Student: The target is lysozyme, with this sequence: MGYFRNDKYYPYNDTEGFLTVGFGHKVLPNENFNNGITEIEALRLLDKDIAIAESQLSKLNLTIPKDWQDFMIIMIFQLGLSGTMKFKKMIQALRDANYTEAIKQAKDSLWYRQTPNRVNAMIAQLTNK

The starting minibinder is: IDRNVLAGMLIGDHFAGAKSVVFEPDPDDPDKVRVTVTYPDGSVMIMRLRKELARALQEYLSQ

This is the structural model for those sequences.
């Protein structure tokens, strides 16, 4: 989310020490958000970051339904491509169209234990379970 | 995915541990929703969000 004050979002350091603003945007070396950004600007950055995650999803060459594409895009946005690729059993379950197993593997993780509300909300958006 | 839905999830996770989250019309801007977050230690955060984003946040928190 970011540091919010006077209807603006200001940069903050996440738990890993990365400078972050808005809705999870990691601040690049050539960017300066110290004067704050609006909700609309934060959503625009999120749109750009999601587009990157979409491109990264294409590199996995998965043939999966739209609901799971959205799940994977959100996962890649949160964890990065390399973090997502560590979920080998989940990804294999998706290749096998075994969505019950894919959900089980997503929950069998530190990711789920640390952010259960978010992962449960992502699962709730799925129709292929 | 709807970007307001995703942003709502991201905002909602920031409120982990909140005692209450109250949604009401903003008294100064009719196009905004005032969101008041109260924590167990008595601290309070106030946000003013566009209606679409506030709706998505509210739906996320109600799960």

Tutor: None of these binders has been made or tested, so all structures and binding outcomes are predictions.

Student: Would the R50S variant be preferred over the starting design for engaging the target?

Tutor: Yes, it is predicted to bind far better, and it becomes the template for further substitutions. Arg50, on the binder's third strand, forms a salt bridge and a backbone hydrogen bond with target Glu39. Serine keeps the backbone bond and replaces the bridge with a hydrogen bond. Binder Arg3 also gains contact with target Leu43, and binder Leu53 with target Phe23, so the shorter side chain may allow a closer fit.

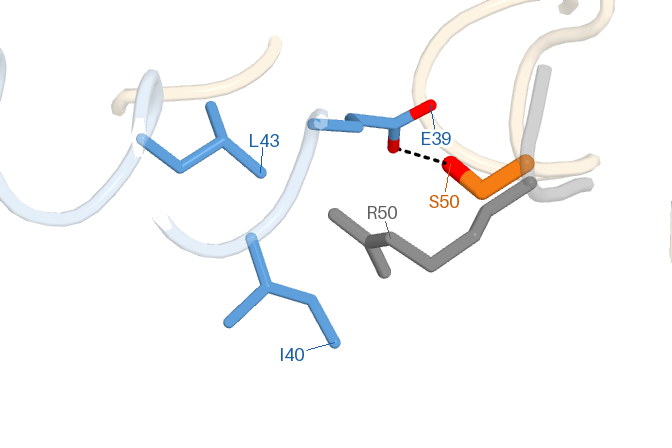
R50S beside target Glu39, Ile40 and Leu43, with the old side chain gray, the new one orange and target residues blue. Each close-up shows one of several predicted models, with close polar atoms joined by dashes; the text counts only contacts that most of the models share.

Student: Say we put Y60F into the second helix. Gain, loss, or no real change?

Tutor: A predicted loss. Both rings rest against target Asn117, Arg118 and Ala121, but only tyrosine has the hydroxyl that hydrogen-bonds to the Arg118 backbone. Losing that bond probably explains the drop.

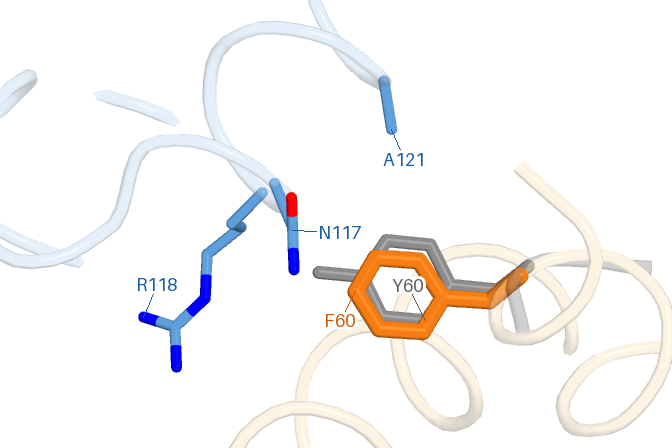
Y60F with target Asn117, Arg118 and Ala121.

Student: Is it correct that H14L outperforms the template?

Tutor: No, predicted binding is on par, so histidine stays. In the first helix, His14 touches target Met1 and hydrogen-bonds to target Tyr12. Leucine touches target Met1 and Gly2 without that bond, which suggests the bond is dispensable.

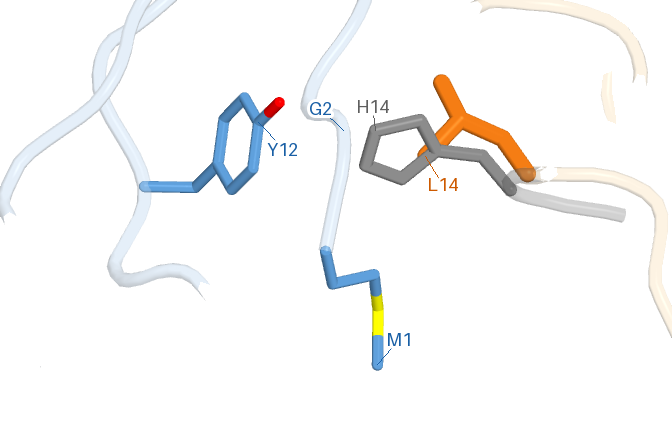
H14L with target Met1, Gly2 and Tyr12.

Student: Would L53H be preferred over the template?

Tutor: No, the template is predicted to bind far better. Leu53, in the second helix, lies against target Phe23 and Glu39, whereas histidine finds no lasting partner. The binder also loses Ser50's backbone bond and the contacts of Arg3 and Leu6 with target Leu43 and Leu46, respectively. A polar ring seems to fit badly here and unsettle its surroundings.

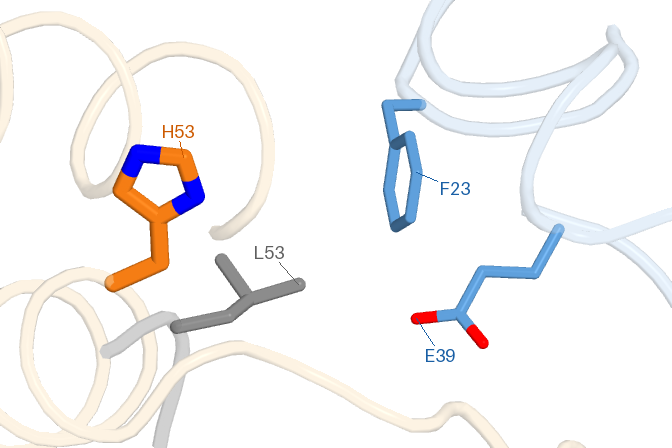
L53H with target Phe23 and Glu39.

Student: Suppose we introduce M9V in the first helix. Gain, loss, or little change?

Tutor: A large computed loss. Either residue touches target Arg118, but contacts shift elsewhere. Binder Met47 leaves target Tyr9, binder Arg48 leaves target Asp7, and binder Ser50 loses its backbone bond. New contacts, including a salt bridge from binder Lys32 to target Glu39, do not compensate. Short, branched valine may change how the helix sits.

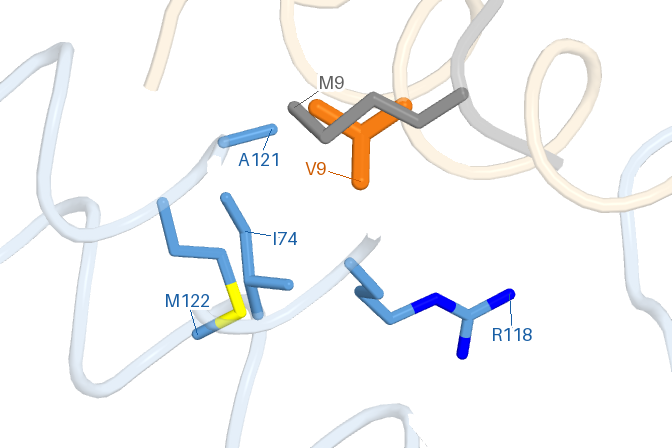
M9V with target Ile74, Arg118, Ala121 and Met122.

Student: Is it fair to say L53M outperforms the template?

Tutor: No, it is predicted to underperform. Methionine gives up leucine's contacts with target Phe23 and Glu39 and only grazes target Leu43. Some contacts appear elsewhere, but binder Leu6, Leu10 and His14 each lose a partner. Being hydrophobic is apparently not enough at this position.

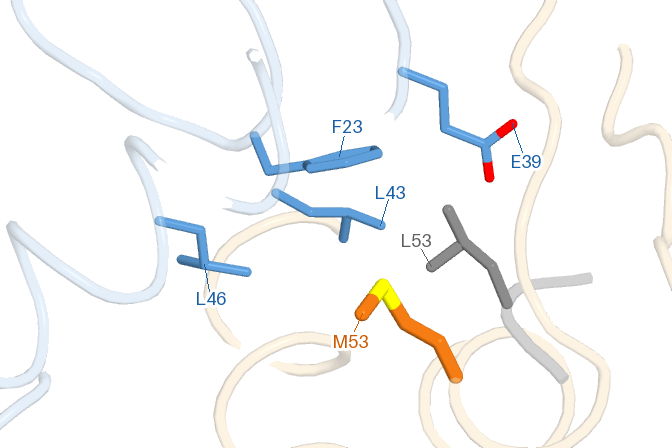
L53M with target Phe23, Glu39, Leu43 and Leu46.

Student: Would I46Q, on the third strand, be preferred?

Tutor: No, neither is expected to bind better. Isoleucine and glutamine both just brush target Phe4, so the change in polarity probably falls too far toward the edge to matter.

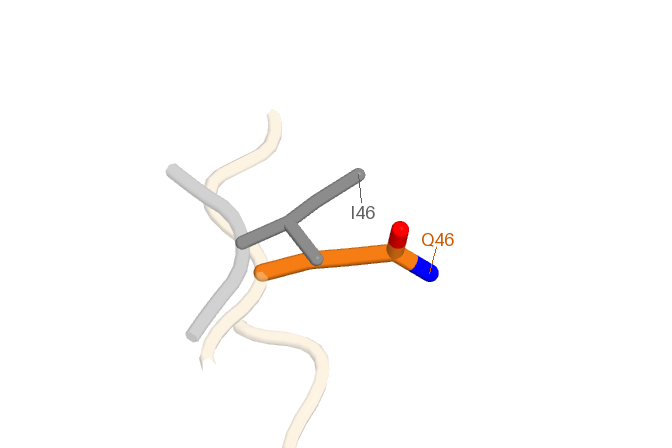
I46Q, with no target residue near enough to be drawn.

Student: Say we engineer L6Y into the first helix. What happens to binding?

Tutor: A large predicted loss. Leu6 nestles among target Leu46, Ile50 and Ile74. Tyrosine keeps Leu46 and Ile74, loses Ile50, and reaches target Phe77 and Gln78. The contacts alone do not explain the drop, though a bulky ring with a polar tip may suit this greasy patch poorly.

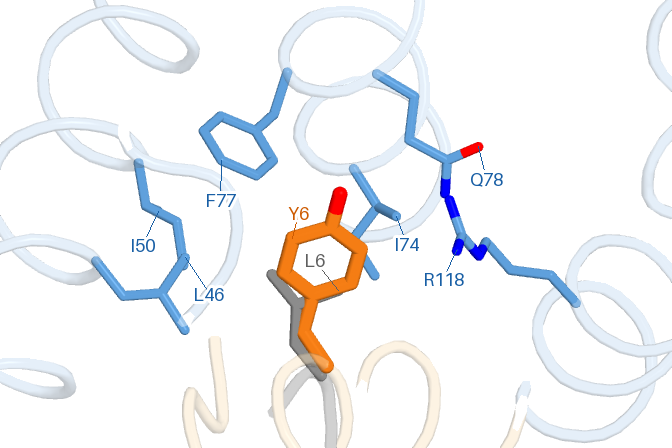
L6Y with target Leu46, Ile50, Ile74, Phe77 and Gln78.

Student: Does A7F, next along that helix, outperform the template?

Tutor: No, its modelled binding is far worse. Both alanine and phenylalanine meet target Phe23. With the ring, however, the binder loses contacts from Arg3, Met47 and Arg48 while picking up others. The added bulk may push the binder out of position.

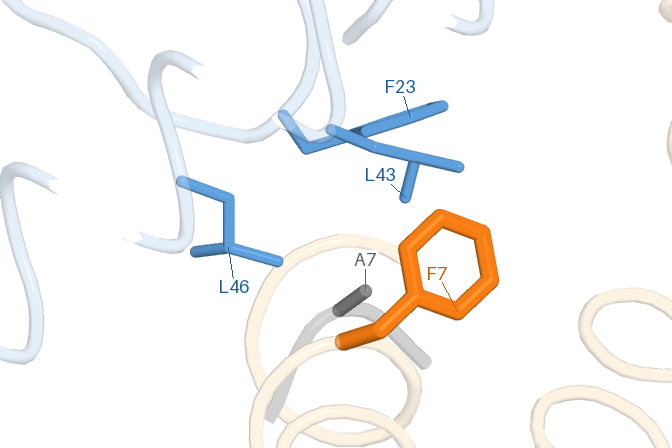
A7F with target Phe23, Leu43 and Leu46.

Student: Would the M47F variant be favored over the template?

Tutor: No, the template is predicted to bind better. From the third strand, Met47 reaches target Met1, Phe4 and Tyr9, while phenylalanine only skims Phe4. A flexible chain presumably follows this surface better than a rigid ring.

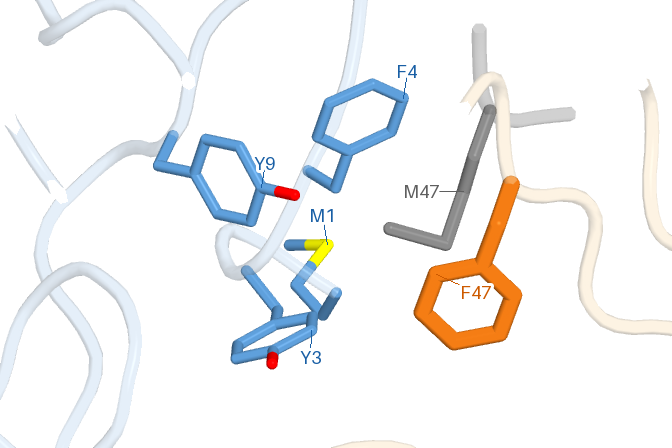
M47F with target Met1, Tyr3, Phe4 and Tyr9.

Student: And D13P: gain, loss, or no real change?

Tutor: A large predicted loss. Asp13, in the first helix, forms a salt bridge with target Arg118. The proline variant cannot be placed reliably on the target, so its contacts are unknown. Proline removes the charge and tends to break helices, and either effect could contribute.

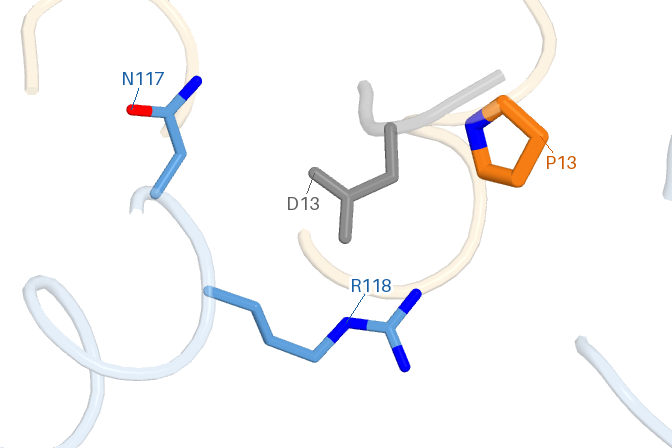
D13P laid onto the template's pose, with target Asn117 and Arg118.

Student: Is it correct that A7W outperforms the template?

Tutor: No, it is predicted to fall far short. Binder Ala7 sits against target Phe23, and with tryptophan no trustworthy arrangement of the complex emerges. Together with A7F, this suggests there is too little room for a large ring.

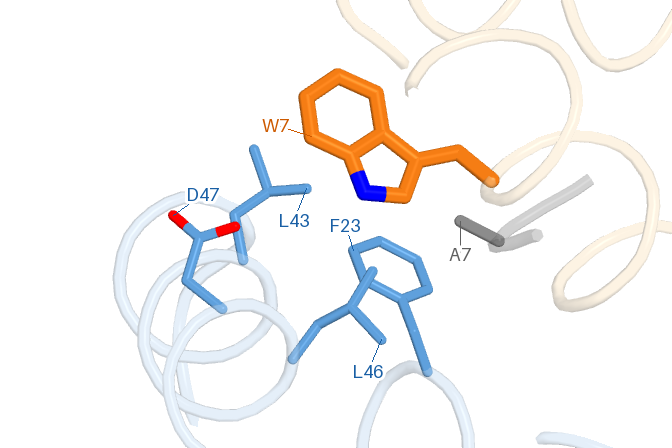
A7W with target Phe23, Leu43, Leu46 and Asp47.

Student: Would N4H be preferred for engaging the target?

Tutor: Yes, it is predicted to bind better, and the template now carries R50S/N4H. Early in the first helix, Asn4 hardly reaches target Leu43, whereas histidine settles against it. The ring probably offers that hydrophobic side chain a broader surface than the small amide does.

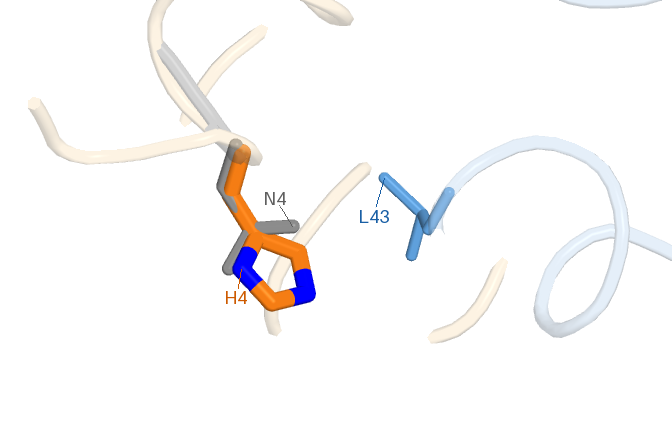
N4H with target Leu43.

Student: Say we make I11G. Gain, loss, or much the same?

Tutor: A large computed loss. Ile11, in the first helix, covers target Met1 and Phe23, and glycine holds neither. Binder Asp13 and Met47 also lose packing, and binder Tyr60 loses its hydrogen bond. Glycine likely both removes a hydrophobic anchor and loosens the helix.

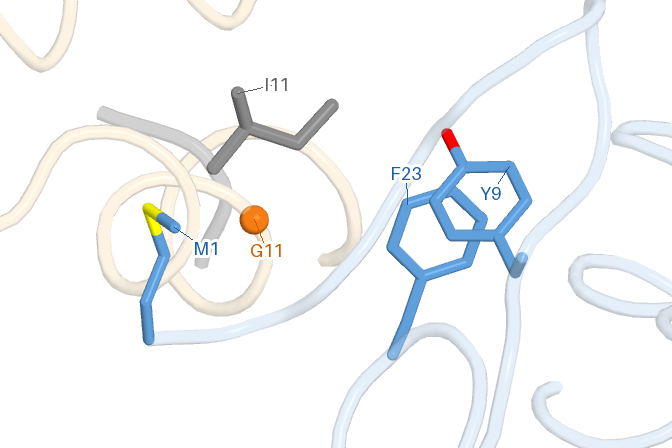
I11G with target Met1, Tyr9 and Phe23.

Student: Can we say H14K outperforms the template?

Tutor: No, the predictions put them level, and the template is unchanged. Lysine touches target Met1 just as histidine does. Since leucine is tolerated too, this position seems fairly indifferent to side-chain chemistry.

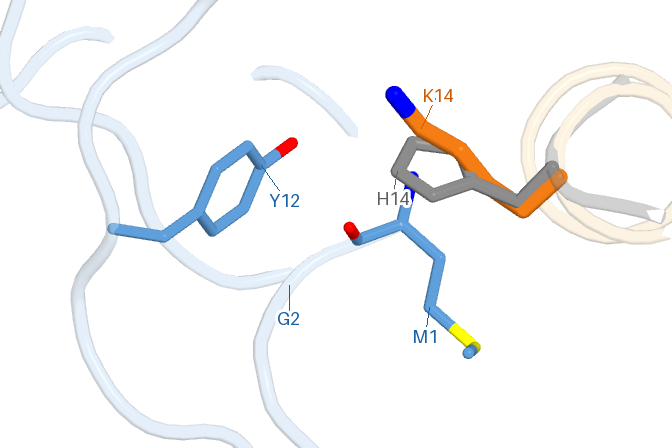
H14K with target Met1, Gly2 and Tyr12.

Student: Would L10V be preferred over the template?

Tutor: Yes, its predicted binding is better, making R50S/N4H/L10V the template. Leu10, in the first helix, contacts target Phe23 and Phe77, and valine keeps only Phe23. However, binder Ile1 gains target Ile50 and binder Met9 gains target Met122. The smaller residue may let the rest of the helix settle more snugly.

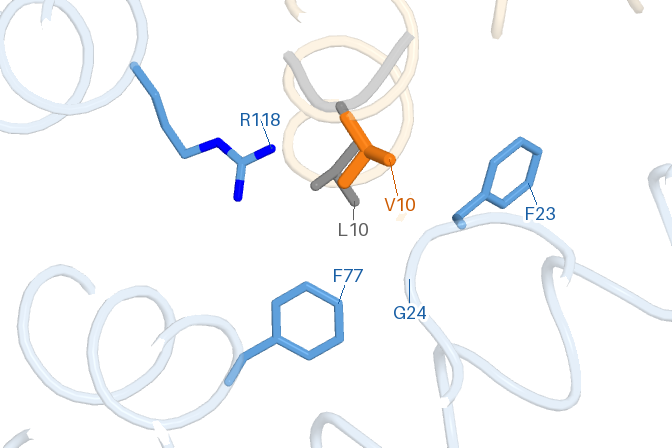
L10V with target Phe23, Gly24, Phe77 and Arg118.

Student: Suppose we introduce Y60L. Gain, loss, or no real change?

Tutor: A large predicted loss. Leucine lacks tyrosine's packing and its bond to the target Arg118 backbone, making only glancing contact with target Ala121 and Gln125. Binder Ile1, Arg3 and Leu6 lose contacts too. Given the milder loss with Y60F on an earlier template, both ring and hydroxyl appear to count.

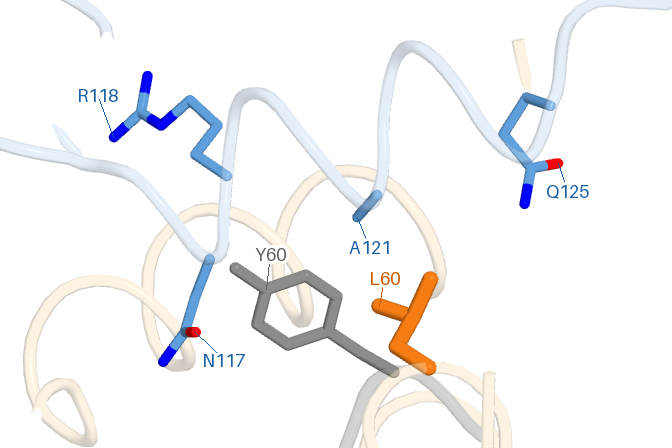
Y60L with target Asn117, Arg118, Ala121 and Gln125.

Student: Is it correct that R48H outperforms the template?

Tutor: No, computed binding is on par, so arginine stays. On the third strand, Arg48 forms a salt bridge with target Asp7. Histidine holds the same residue through hydrogen bonds, including a backbone one, which seems an even trade.

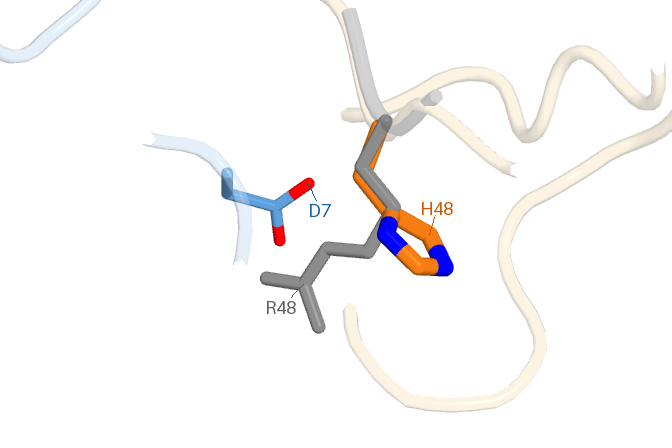
R48H with target Asp7.

Student: Would the L53P variant be preferred?

Tutor: No, neither is predicted to bind better, and leucine stays. Proline loses target Phe23 and scarcely meets target Glu39. Elsewhere, binder Val10, Phe15 and Lys32 gain contacts, while binder Arg48 loses its packing against target Asp7. Leucine's own contacts therefore look replaceable. Perhaps compact proline fits where histidine and methionine disturb their neighbors, but the contacts do not settle this.

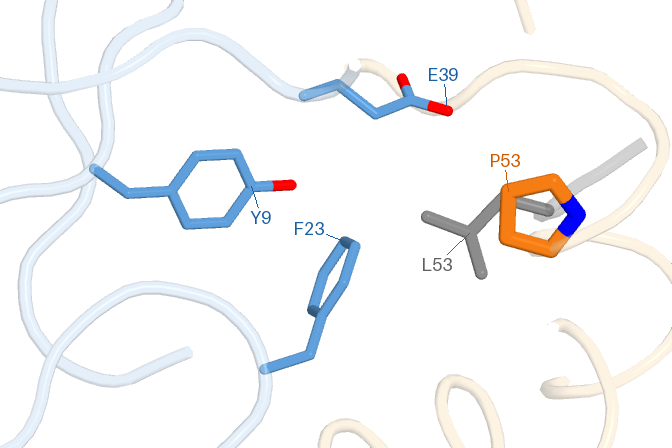
L53P with target Tyr9, Phe23 and Glu39.

Student: Which design comes out best overall?

Tutor: The R50S/N4H/L10V variant, which is predicted to bind far better than the start and has a confidently modelled interface. Its sequence is: IDRHVLAGMVIGDHFAGAKSVVFEPDPDDPDKVRVTVTYPDGSVMIMRLSKELARALQEYLSQ

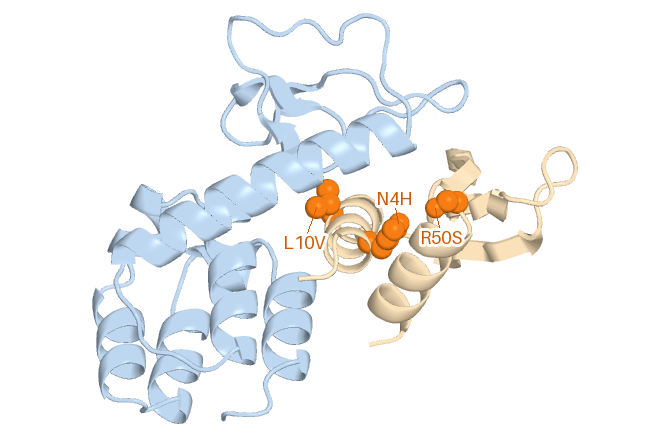
The whole final complex, with the target pale blue, the binder pale orange and the R50S/N4H/L10V side chains as orange spheres.

Student: What does this target want from a binder?

Tutor: The predictions favor a first helix with closely sized hydrophobic side chains facing target Phe23, Leu46, Ile50 and Ile74. On the binder, that means leucine at 6, a small alanine at 7, valine over leucine at 10, and isoleucine at 11. Histidine at 4 adds packing against target Leu43.

Around target Arg118, they favor binder Met9, an acidic Asp13, and Tyr60 with both its ring and its hydroxyl. On the third strand, they favor flexible Met47 against target Phe4 and Tyr9, and a small, hydrogen-bonding Ser50 at target Glu39. Arginine and histidine at 48 serve about equally as partners for target Asp7.

Binder positions 14 and 46 tolerate the substitutions tried, and 53 accepts leucine or proline. The predictions argue against aromatic rings at 6, 7 and 47, valine at 9, glycine at 11, proline at 13, histidine or methionine at 53, and phenylalanine or leucine at 60.